Engineer: This site mixes greasy side chains, exposed backbone and charges of both signs, so a binder must cover the nonpolar parts while accommodating the polar ones. The target is bis(5'-nucleosyl)-tetraphosphatase [asymmetrical] from Cuniculiplasma, and the binder is a nanobody, numbered sequentially.

Target: MVHESSSGIVIFRRMNEIQFLFLMKKDGNLDFPKGHIEKGENKTDAALRETLEETGIECKIIPGFEEKTDYYFYYDKNNIHKDLTLFLGEVEKNVKVKTSDEHEAYVWLNYDESLKFLKFDNQKNIITKAYNFIKEKLYVENN

Starting binder: DVQLQASGGGSVQAGGSLRLSCVASQNIGDNYQIGWYRQVPGSQRERVALIISDNTVLAGSVEGRFTISRDNAKNSIYLQMNNLKPEDSAVYYCRAGRKKDYWGQGTQVTVSS

The two are predicted to dock like this:
């Protein structure tokens, strides 16, 4: 069993609706900006570095949101256990996204679209938790 | 399962235009990633254009020249290709994806100098 640890940021912006940023892989699967935590790096530094590398975005991590998930897959004759920690970051409506060569594209999706087009239940669970966290903060601010 | 039937390919001179069509056997409206890919012999299939929800994504090499659209009433997606170049020559495949990917059979586009 090989163990890998990754971190990333659920990036959102406020349009008429909350929209989340996803990166698109060559197979069409959507994912969060994320990557491996390197030696000597903590989770937040890795998340910020990977977000900058993959999207060109410099954002601040919003305190109070830290969601963990894990999953297993088989690769190169190994069972791999991957744990993932995701933080939350807000960006401006007009933020410029510049994908790395490893990703074909990026998309902004609202909550319902995210649930529709994400393939994996752990991704959907994270988006639901992020959406609920944001809405709770927005309702307090609006009232 | 979704069946996809691609058509509209052909031979054109550089600078010309073609419109590809892809008809689905069932409604592929707002529940699928839909798009066009292309492949030359010996190479991997590459994304040309994609619609996911209200987002349109184009490969950089075709931006400004190609337009993807859909007609939900006809279960169809289209690729309008303008200002064609010889490097656009390939077999073009339509795709509809959700939990599983469905591909059309391909339609050949050949652009001569």
């Amino acid at each position: 069993m090989v163990h890998e640890s990754s971190s990333g940021i659920v990036i959102f912006r406020r349009m008429n609706e909350i929209q989340f940023l996803f990166l698109m892989k060559k197979d069409g699967n959507l994912d969060f900006p994320k990557g491996h935590i390197e030696k000597g790096e903590n989770k937040t530094d890795a998340a910020l570095r990977e977000t900058l590398e993959e999207t060109g975005i410099e954002c601040k991590i919003i305190p109070g949101f830290e969601e963990k998930t894990d999953y297993y897959f088989y690769y190169d004759k190994n069972n791999i256990h991957k744990d993932l920690t995701l933080f939350l970051g807000e960006v401006e409506k007009n933020v410029k996204v510049k994908t790395s060569d490893e990703h074909e594209a990026y998309v902004w999706l609202n909550y319902d679209e995210s649930l529709k087009f994400l393939k994996f239940d752990n991704q959907k669970n994270i988006i639901t938790k992020a959406y609920n966290f944001i809405k709770e903060k927005l309702y307090v601010e609006n009232n | 399962d979704v069946q996809l039937q691609a058509s509209g390919g052909g031979s054109v001179q550089a600078g010309g235009s073609l419109r590809l069509s892809c008809v689905a056997s069932q409604n592929i409206g707002d529940n699928y990633q839909i798009g066009w890919y292309r492949q030359v012999p010996g190479s991997q299939r590459e994304r040309v254009a994609l619609i996911i929800s209200d987002n349109t994504v184009l490969a950089g090499s075709v931006e400004g020249r190609f337009t993807i659209s859909r007609d939900n009433a006809k279960n169809s997606i289209y690729l309008q290709m303008n200002n064609l170049k010889p490097e656009d020559s390939a077999v073009y495949y339509c795709r509809a994806g959700r939990k599983k990917d469905y591909w059309g059979q391909g339609t050949q586009v050949t652009v001569s100098s």

Analyst: Every structure and change in binding here is predicted, not measured. The binder's CDR2 lies across the target's strands and against a helix bearing Glu113, Lys116 and Phe117. From CDR1, Gln33 touches that phenylalanine and hydrogen-bonds to the target's Gly28 backbone.

Engineer: Would Tyr32 to Trp in CDR1, with Asn55 to Phe in CDR2, be a gain or a loss?

Analyst: A predicted loss. Tyr32 grazes the target's Phe117, while Asn55 rests on its Val107 and hydrogen-bonds to its Trp108 backbone. The variant has no reliable pose. Phenylalanine's side chain cannot hydrogen-bond that way, but either mutation could be responsible.

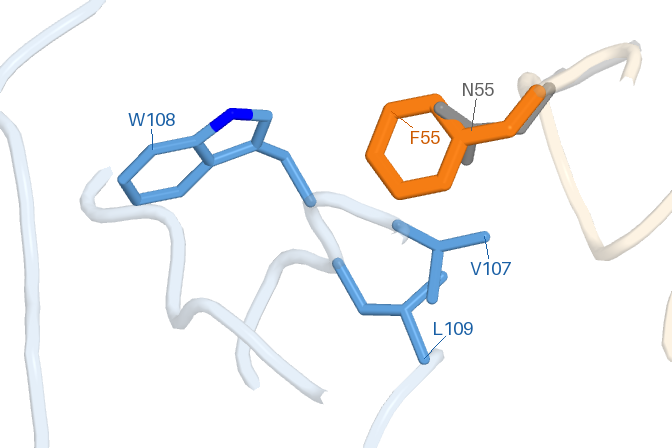
Asn55 to Phe, overlaid on the earlier pose near Val107 and Trp108, with the old side chain gray, the new orange and target residues blue. Dashes in these pictures mark polar contacts in a single prediction; some don't hold up in repeat predictions, and the text doesn't count them.

Engineer: Does Tyr32 to Arg, with Ser53 to Lys in CDR2, strengthen binding?

Analyst: No, predicted binding weakens. Ser53 hydrogen-bonds to the target's Glu113. Lysine might seem a natural partner for that acid, yet no dependable complex emerges. Its length may be the obstacle, though Arg32 confounds the comparison.

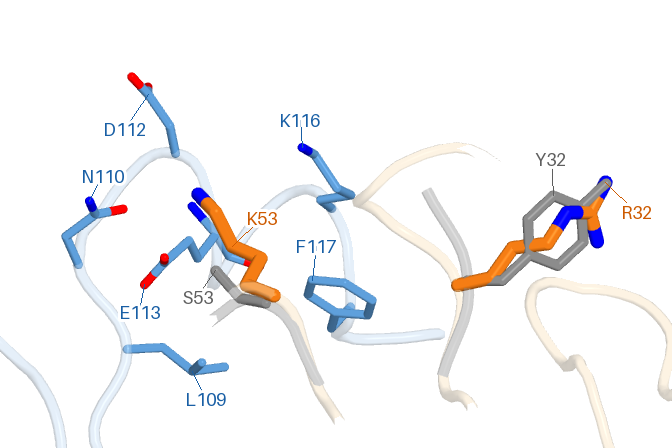
Ser53 to Lys and Tyr32 to Arg, overlaid on the earlier pose near Glu113, Lys116 and Phe117.

Engineer: True or false: Asp30 to Tyr with Tyr32 to Met would outperform the current lead.

Analyst: False, it is predicted to underperform. Both original CDR1 residues only brush the target's Phe117, and the variant's placement is uncertain, so contacts leave this unexplained.

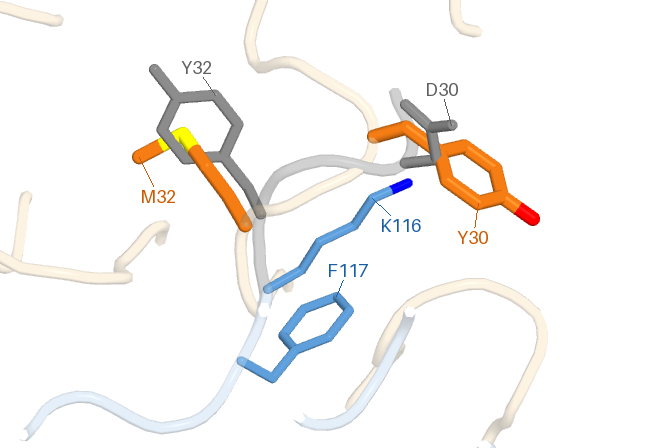
Asp30 to Tyr and Tyr32 to Met, with the target's Lys116 and Phe117.

Engineer: What is the impact of Ile52 to Thr with Ser53 to Arg, both in CDR2?

Analyst: Computed binding strength decreases. Ile52 sits against the target's Leu30 and Phe117. Threonine would bring polarity to that greasy patch, and arginine bulk beside it. Without a trustworthy pose, both explanations remain inferences.

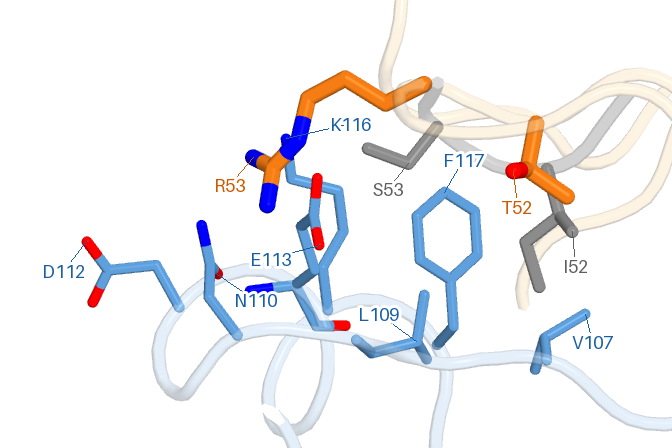
Ile52 to Thr and Ser53 to Arg, overlaid on the earlier pose near Leu109, Glu113 and Phe117.

Engineer: What is the expected effect of Ile52 to Phe with Asn55 to Asp?

Analyst: It is expected to diminish binding, with no convincing pose. A ring may crowd the target's Leu30 and Phe117, while aspartate lacks the amide that can donate a hydrogen bond to the target's backbone.

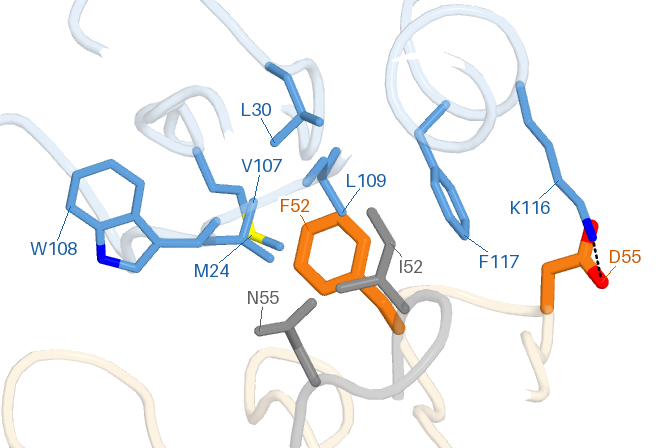
Ile52 to Phe and Asn55 to Asp, with the target's Leu30, Trp108 and Phe117.

Engineer: Does Asn31 to Asp in CDR1, with Lys99 to Gln in CDR3, make a better binder?

Analyst: Yes, a better one in the prediction, and both mutations carry forward. Contacts stay faint: position 31 skims the target's Lys116 and Phe117, and position 99 its Lys119. Adding negative charge and removing positive charge plausibly suits those lysines, but neither mutation earns separate credit.

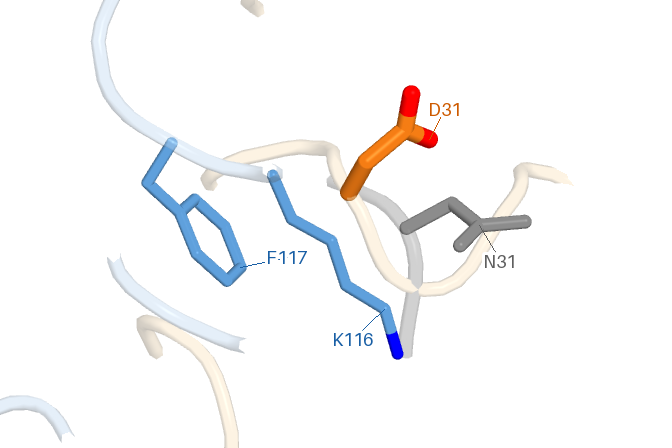
Asn31 to Asp, with the target's Lys116 and Phe117.

Engineer: Would Leu58 to Tyr in CDR2 be a gain or a loss?

Analyst: Neither, as modelled, so Leu58 stays. Neither side chain keeps hold of the target. Elsewhere, the binder's Asp101 gains a salt bridge to the target's Lys119, perhaps offset by the binder's Arg95 approaching the same lysine.

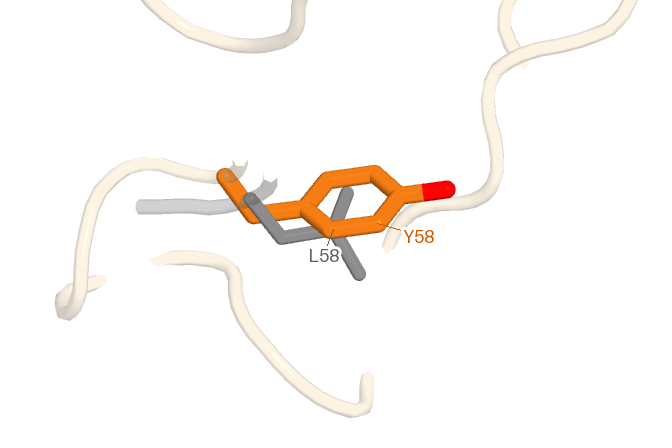
Leu58 to Tyr, with no target residue close enough to draw.

Engineer: Does Ile52 to Phe with Ser53 to Asn bring stronger binding?

Analyst: No, predicted binding weakens sharply. In the current lead, Ile52 nestles against the target's Leu30, Val107 and Phe117, and Ser53 against its Glu113 and Phe117. The variant finds no credible pose, suggesting too little room to enlarge both neighbors.

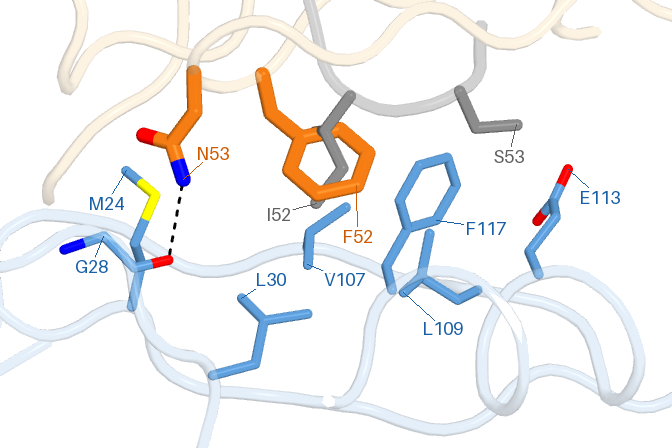
Ile52 to Phe and Ser53 to Asn, with the target's Leu30, Val107, Glu113 and Phe117.

Engineer: True or false: Ser53 to Lys with Asn55 to His would beat the current lead.

Analyst: False, it is expected to fall far behind. The original residues hydrogen-bond to the target's Glu113 and Trp108, whereas their replacements yield no reliable arrangement. Lys53 again accompanies a loss, again with a second mutation.

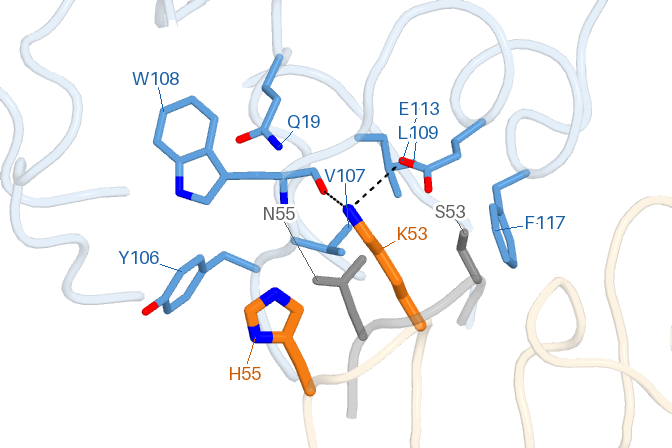
Ser53 to Lys and Asn55 to His, with the target's Val107, Trp108 and Glu113.

Engineer: How do Asp31 to Tyr and Tyr32 to Pro affect binding?

Analyst: Predicted strength drops steeply, and the pose becomes uncertain. The light original contacts with the target's Lys116 and Phe117 hardly explain that. Proline may distort CDR1, and tyrosine removes an acid near the lysine.

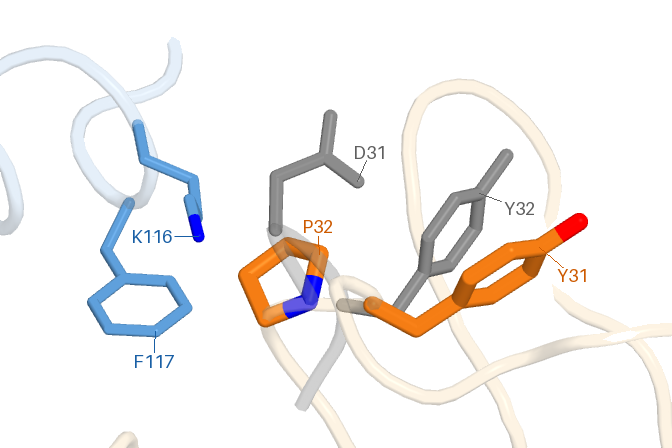
Asp31 to Tyr and Tyr32 to Pro, with the target's Lys116 and Phe117.

Engineer: What should I expect from Asp30 to Arg with Asn55 to Ser?

Analyst: Essentially no predicted effect, so neither is kept. Position 30 switches its salt bridge from the target's Lys116 to its Glu113, and the binder's Asp31 takes over the lysine. Ser55 loses the bond to the target's Trp108. Binder residues 52 and 57 gain packing while 33 and 53 lose contacts, so the changes may cancel.

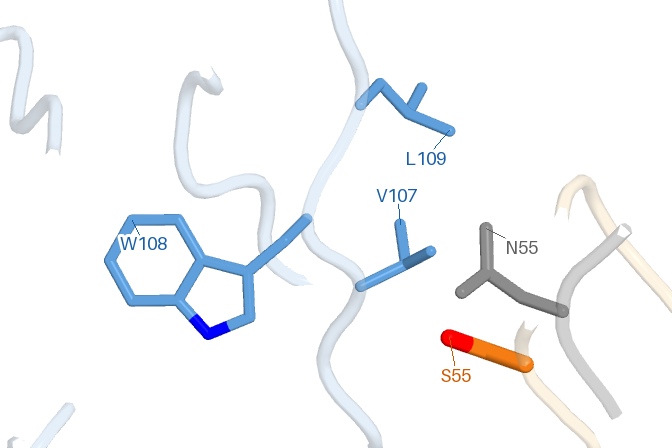
Asn55 to Ser, with the target's Val107, Trp108 and Leu109.

Engineer: Is the Ile52 to Val variant a better binder than the current lead?

Analyst: No, they are predicted to be on par, and Ile52 remains. The shorter valine still meets the target's Phe117 but not its Leu30 or Val107. The binder's framework Arg47 may compensate by reaching the target's Met24 and Lys25 backbone.

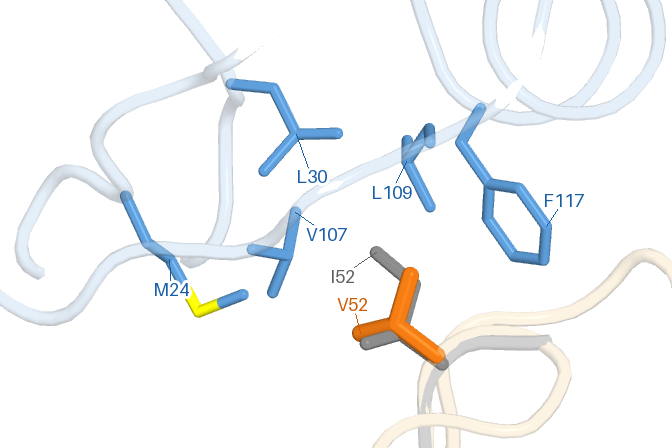
Ile52 to Val, with the target's Leu30, Val107 and Phe117.

Engineer: Would Tyr32 to Leu with Ile52 to Phe be a gain or a loss?

Analyst: A large predicted loss, with no dependable pose. Tyr32's contact with the target's Phe117 is marginal, while Ile52's is substantial, making crowding by Phe52 plausible. However, every Tyr32 replacement so far also accompanies a loss.

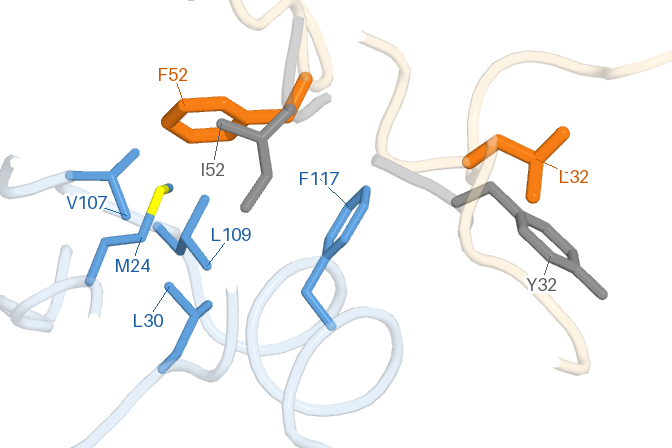
Ile52 to Phe and Tyr32 to Leu, overlaid on the earlier pose near Leu30, Val107 and Phe117.

Engineer: Does Ser53 to Tyr strengthen binding?

Analyst: No, modelled binding becomes far weaker. This mutation alone leaves the complex without a credible pose. Serine fits against the target's Glu113 and Phe117, where an aromatic ring probably has no room.

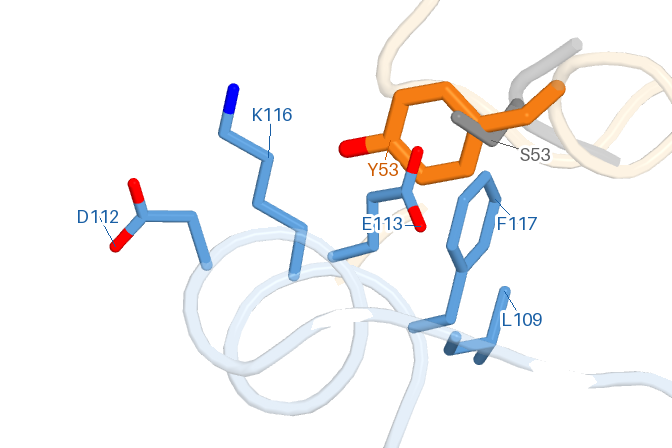
Ser53 to Tyr, with the target's Glu113, Lys116 and Phe117.

Engineer: True or false: Ser53 to Ala would outperform the current lead.

Analyst: True, according to the prediction, and Ala53 is adopted. It gives up the hydrogen bond to the target's Glu113 but still presses against that residue and Phe117. The binder's Val57 gains packing on the target's Ala105, while Ile52 loses its Leu30 contact. Small size apparently matters more here than the hydroxyl.

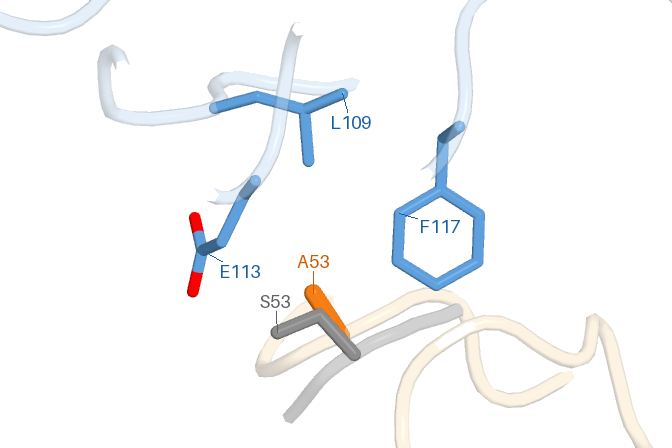
Ser53 to Ala, with the target's Leu109, Glu113 and Phe117.

Engineer: What is the impact of Asn55 to Gln?

Analyst: Predicted binding strength increases, and Gln55 joins the current lead. The longer amide keeps the bond to the target's Trp108 backbone but leaves Val107. The binder's Ile52 now reaches the target's Met24 and Leu30, and Arg95 bonds to the target's Asp27 backbone. The binder's Asp54 escapes a like-charge encounter with Glu113, though Arg47 loses its salt bridge and backbone bond to the target's Glu104. The extra length may let the binder settle more favorably.

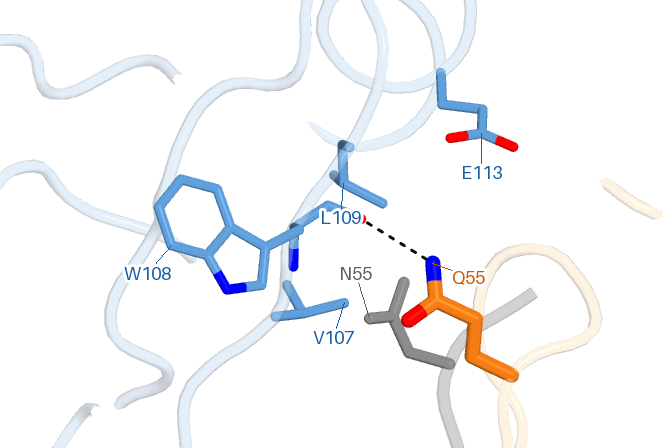
Asn55 to Gln, with the target's Val107, Trp108 and Glu113.

Engineer: What is the expected effect of Val57 to Ile in CDR2, with Gly97 to Leu in CDR3?

Analyst: It is expected to enhance binding, and both are kept. Ile57 turns a glancing contact with the target's Ala105 into packing, and Leu97 reaches the target's Gly28, where glycine made no lasting contact. The binder's Arg47 regains its backbone bond, while Ile52 leaves the target's Met24. Added nonpolar contact probably helps, though the contributions cannot be separated.

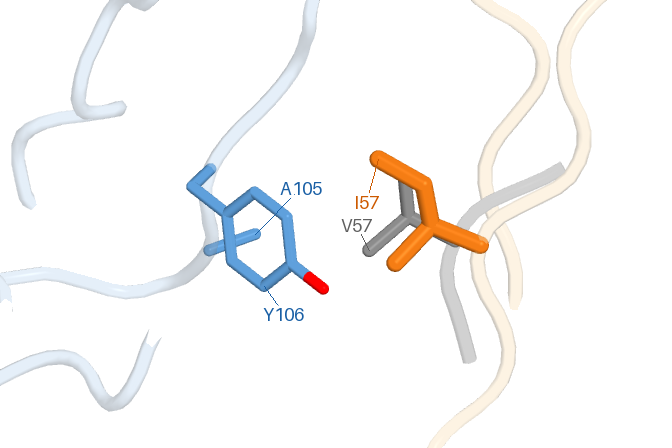
Val57 to Ile, with the target's Ala105 and Tyr106.

Engineer: Which design comes out best overall?

Analyst: That variant, carrying Asp31, Ala53, Gln55, Ile57, Leu97 and Gln99. It is predicted to bind far better than the start, with a confidently modelled interface.

Final binder: DVQLQASGGGSVQAGGSLRLSCVASQNIGDDYQIGWYRQVPGSQRERVALIIADQTILAGSVEGRFTISRDNAKNSIYLQMNNLKPEDSAVYYCRALRQKDYWGQGTQVTVSS

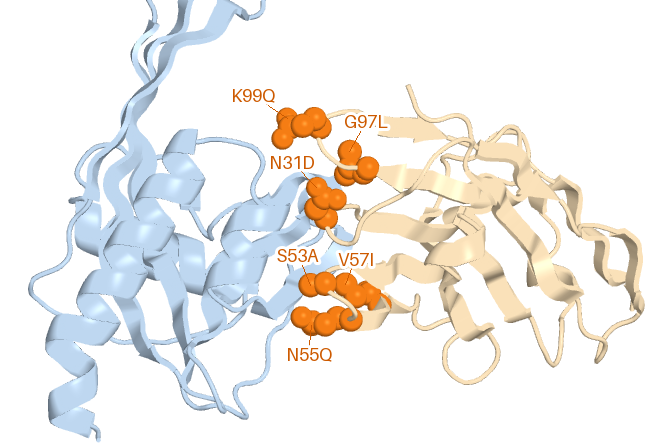
The final complex, with the target pale blue, the binder pale orange and side chains differing from the start as orange spheres.

Engineer: What does this target want from a binder?

Analyst: The predictions favor a compact CDR2: isoleucine or valine at 52 against the target's Phe117, alanine at 53 beside its Glu113, and glutamine at 55 bonding to its Trp108 backbone. Around these, the binder's Leu50, Ile57 and Leu97 cover the target's Met24, Ala105 and Gly28. The binder's Gln33, Arg47 and Arg95 supply backbone hydrogen bonds, while acids at 30 and 31 and a neutral 99 appear to suit the target's lysines.

The predictions argue most clearly against bulk at binder position 53. They also discourage phenylalanine at 52 and replacing Tyr32, although that evidence comes only from paired mutations.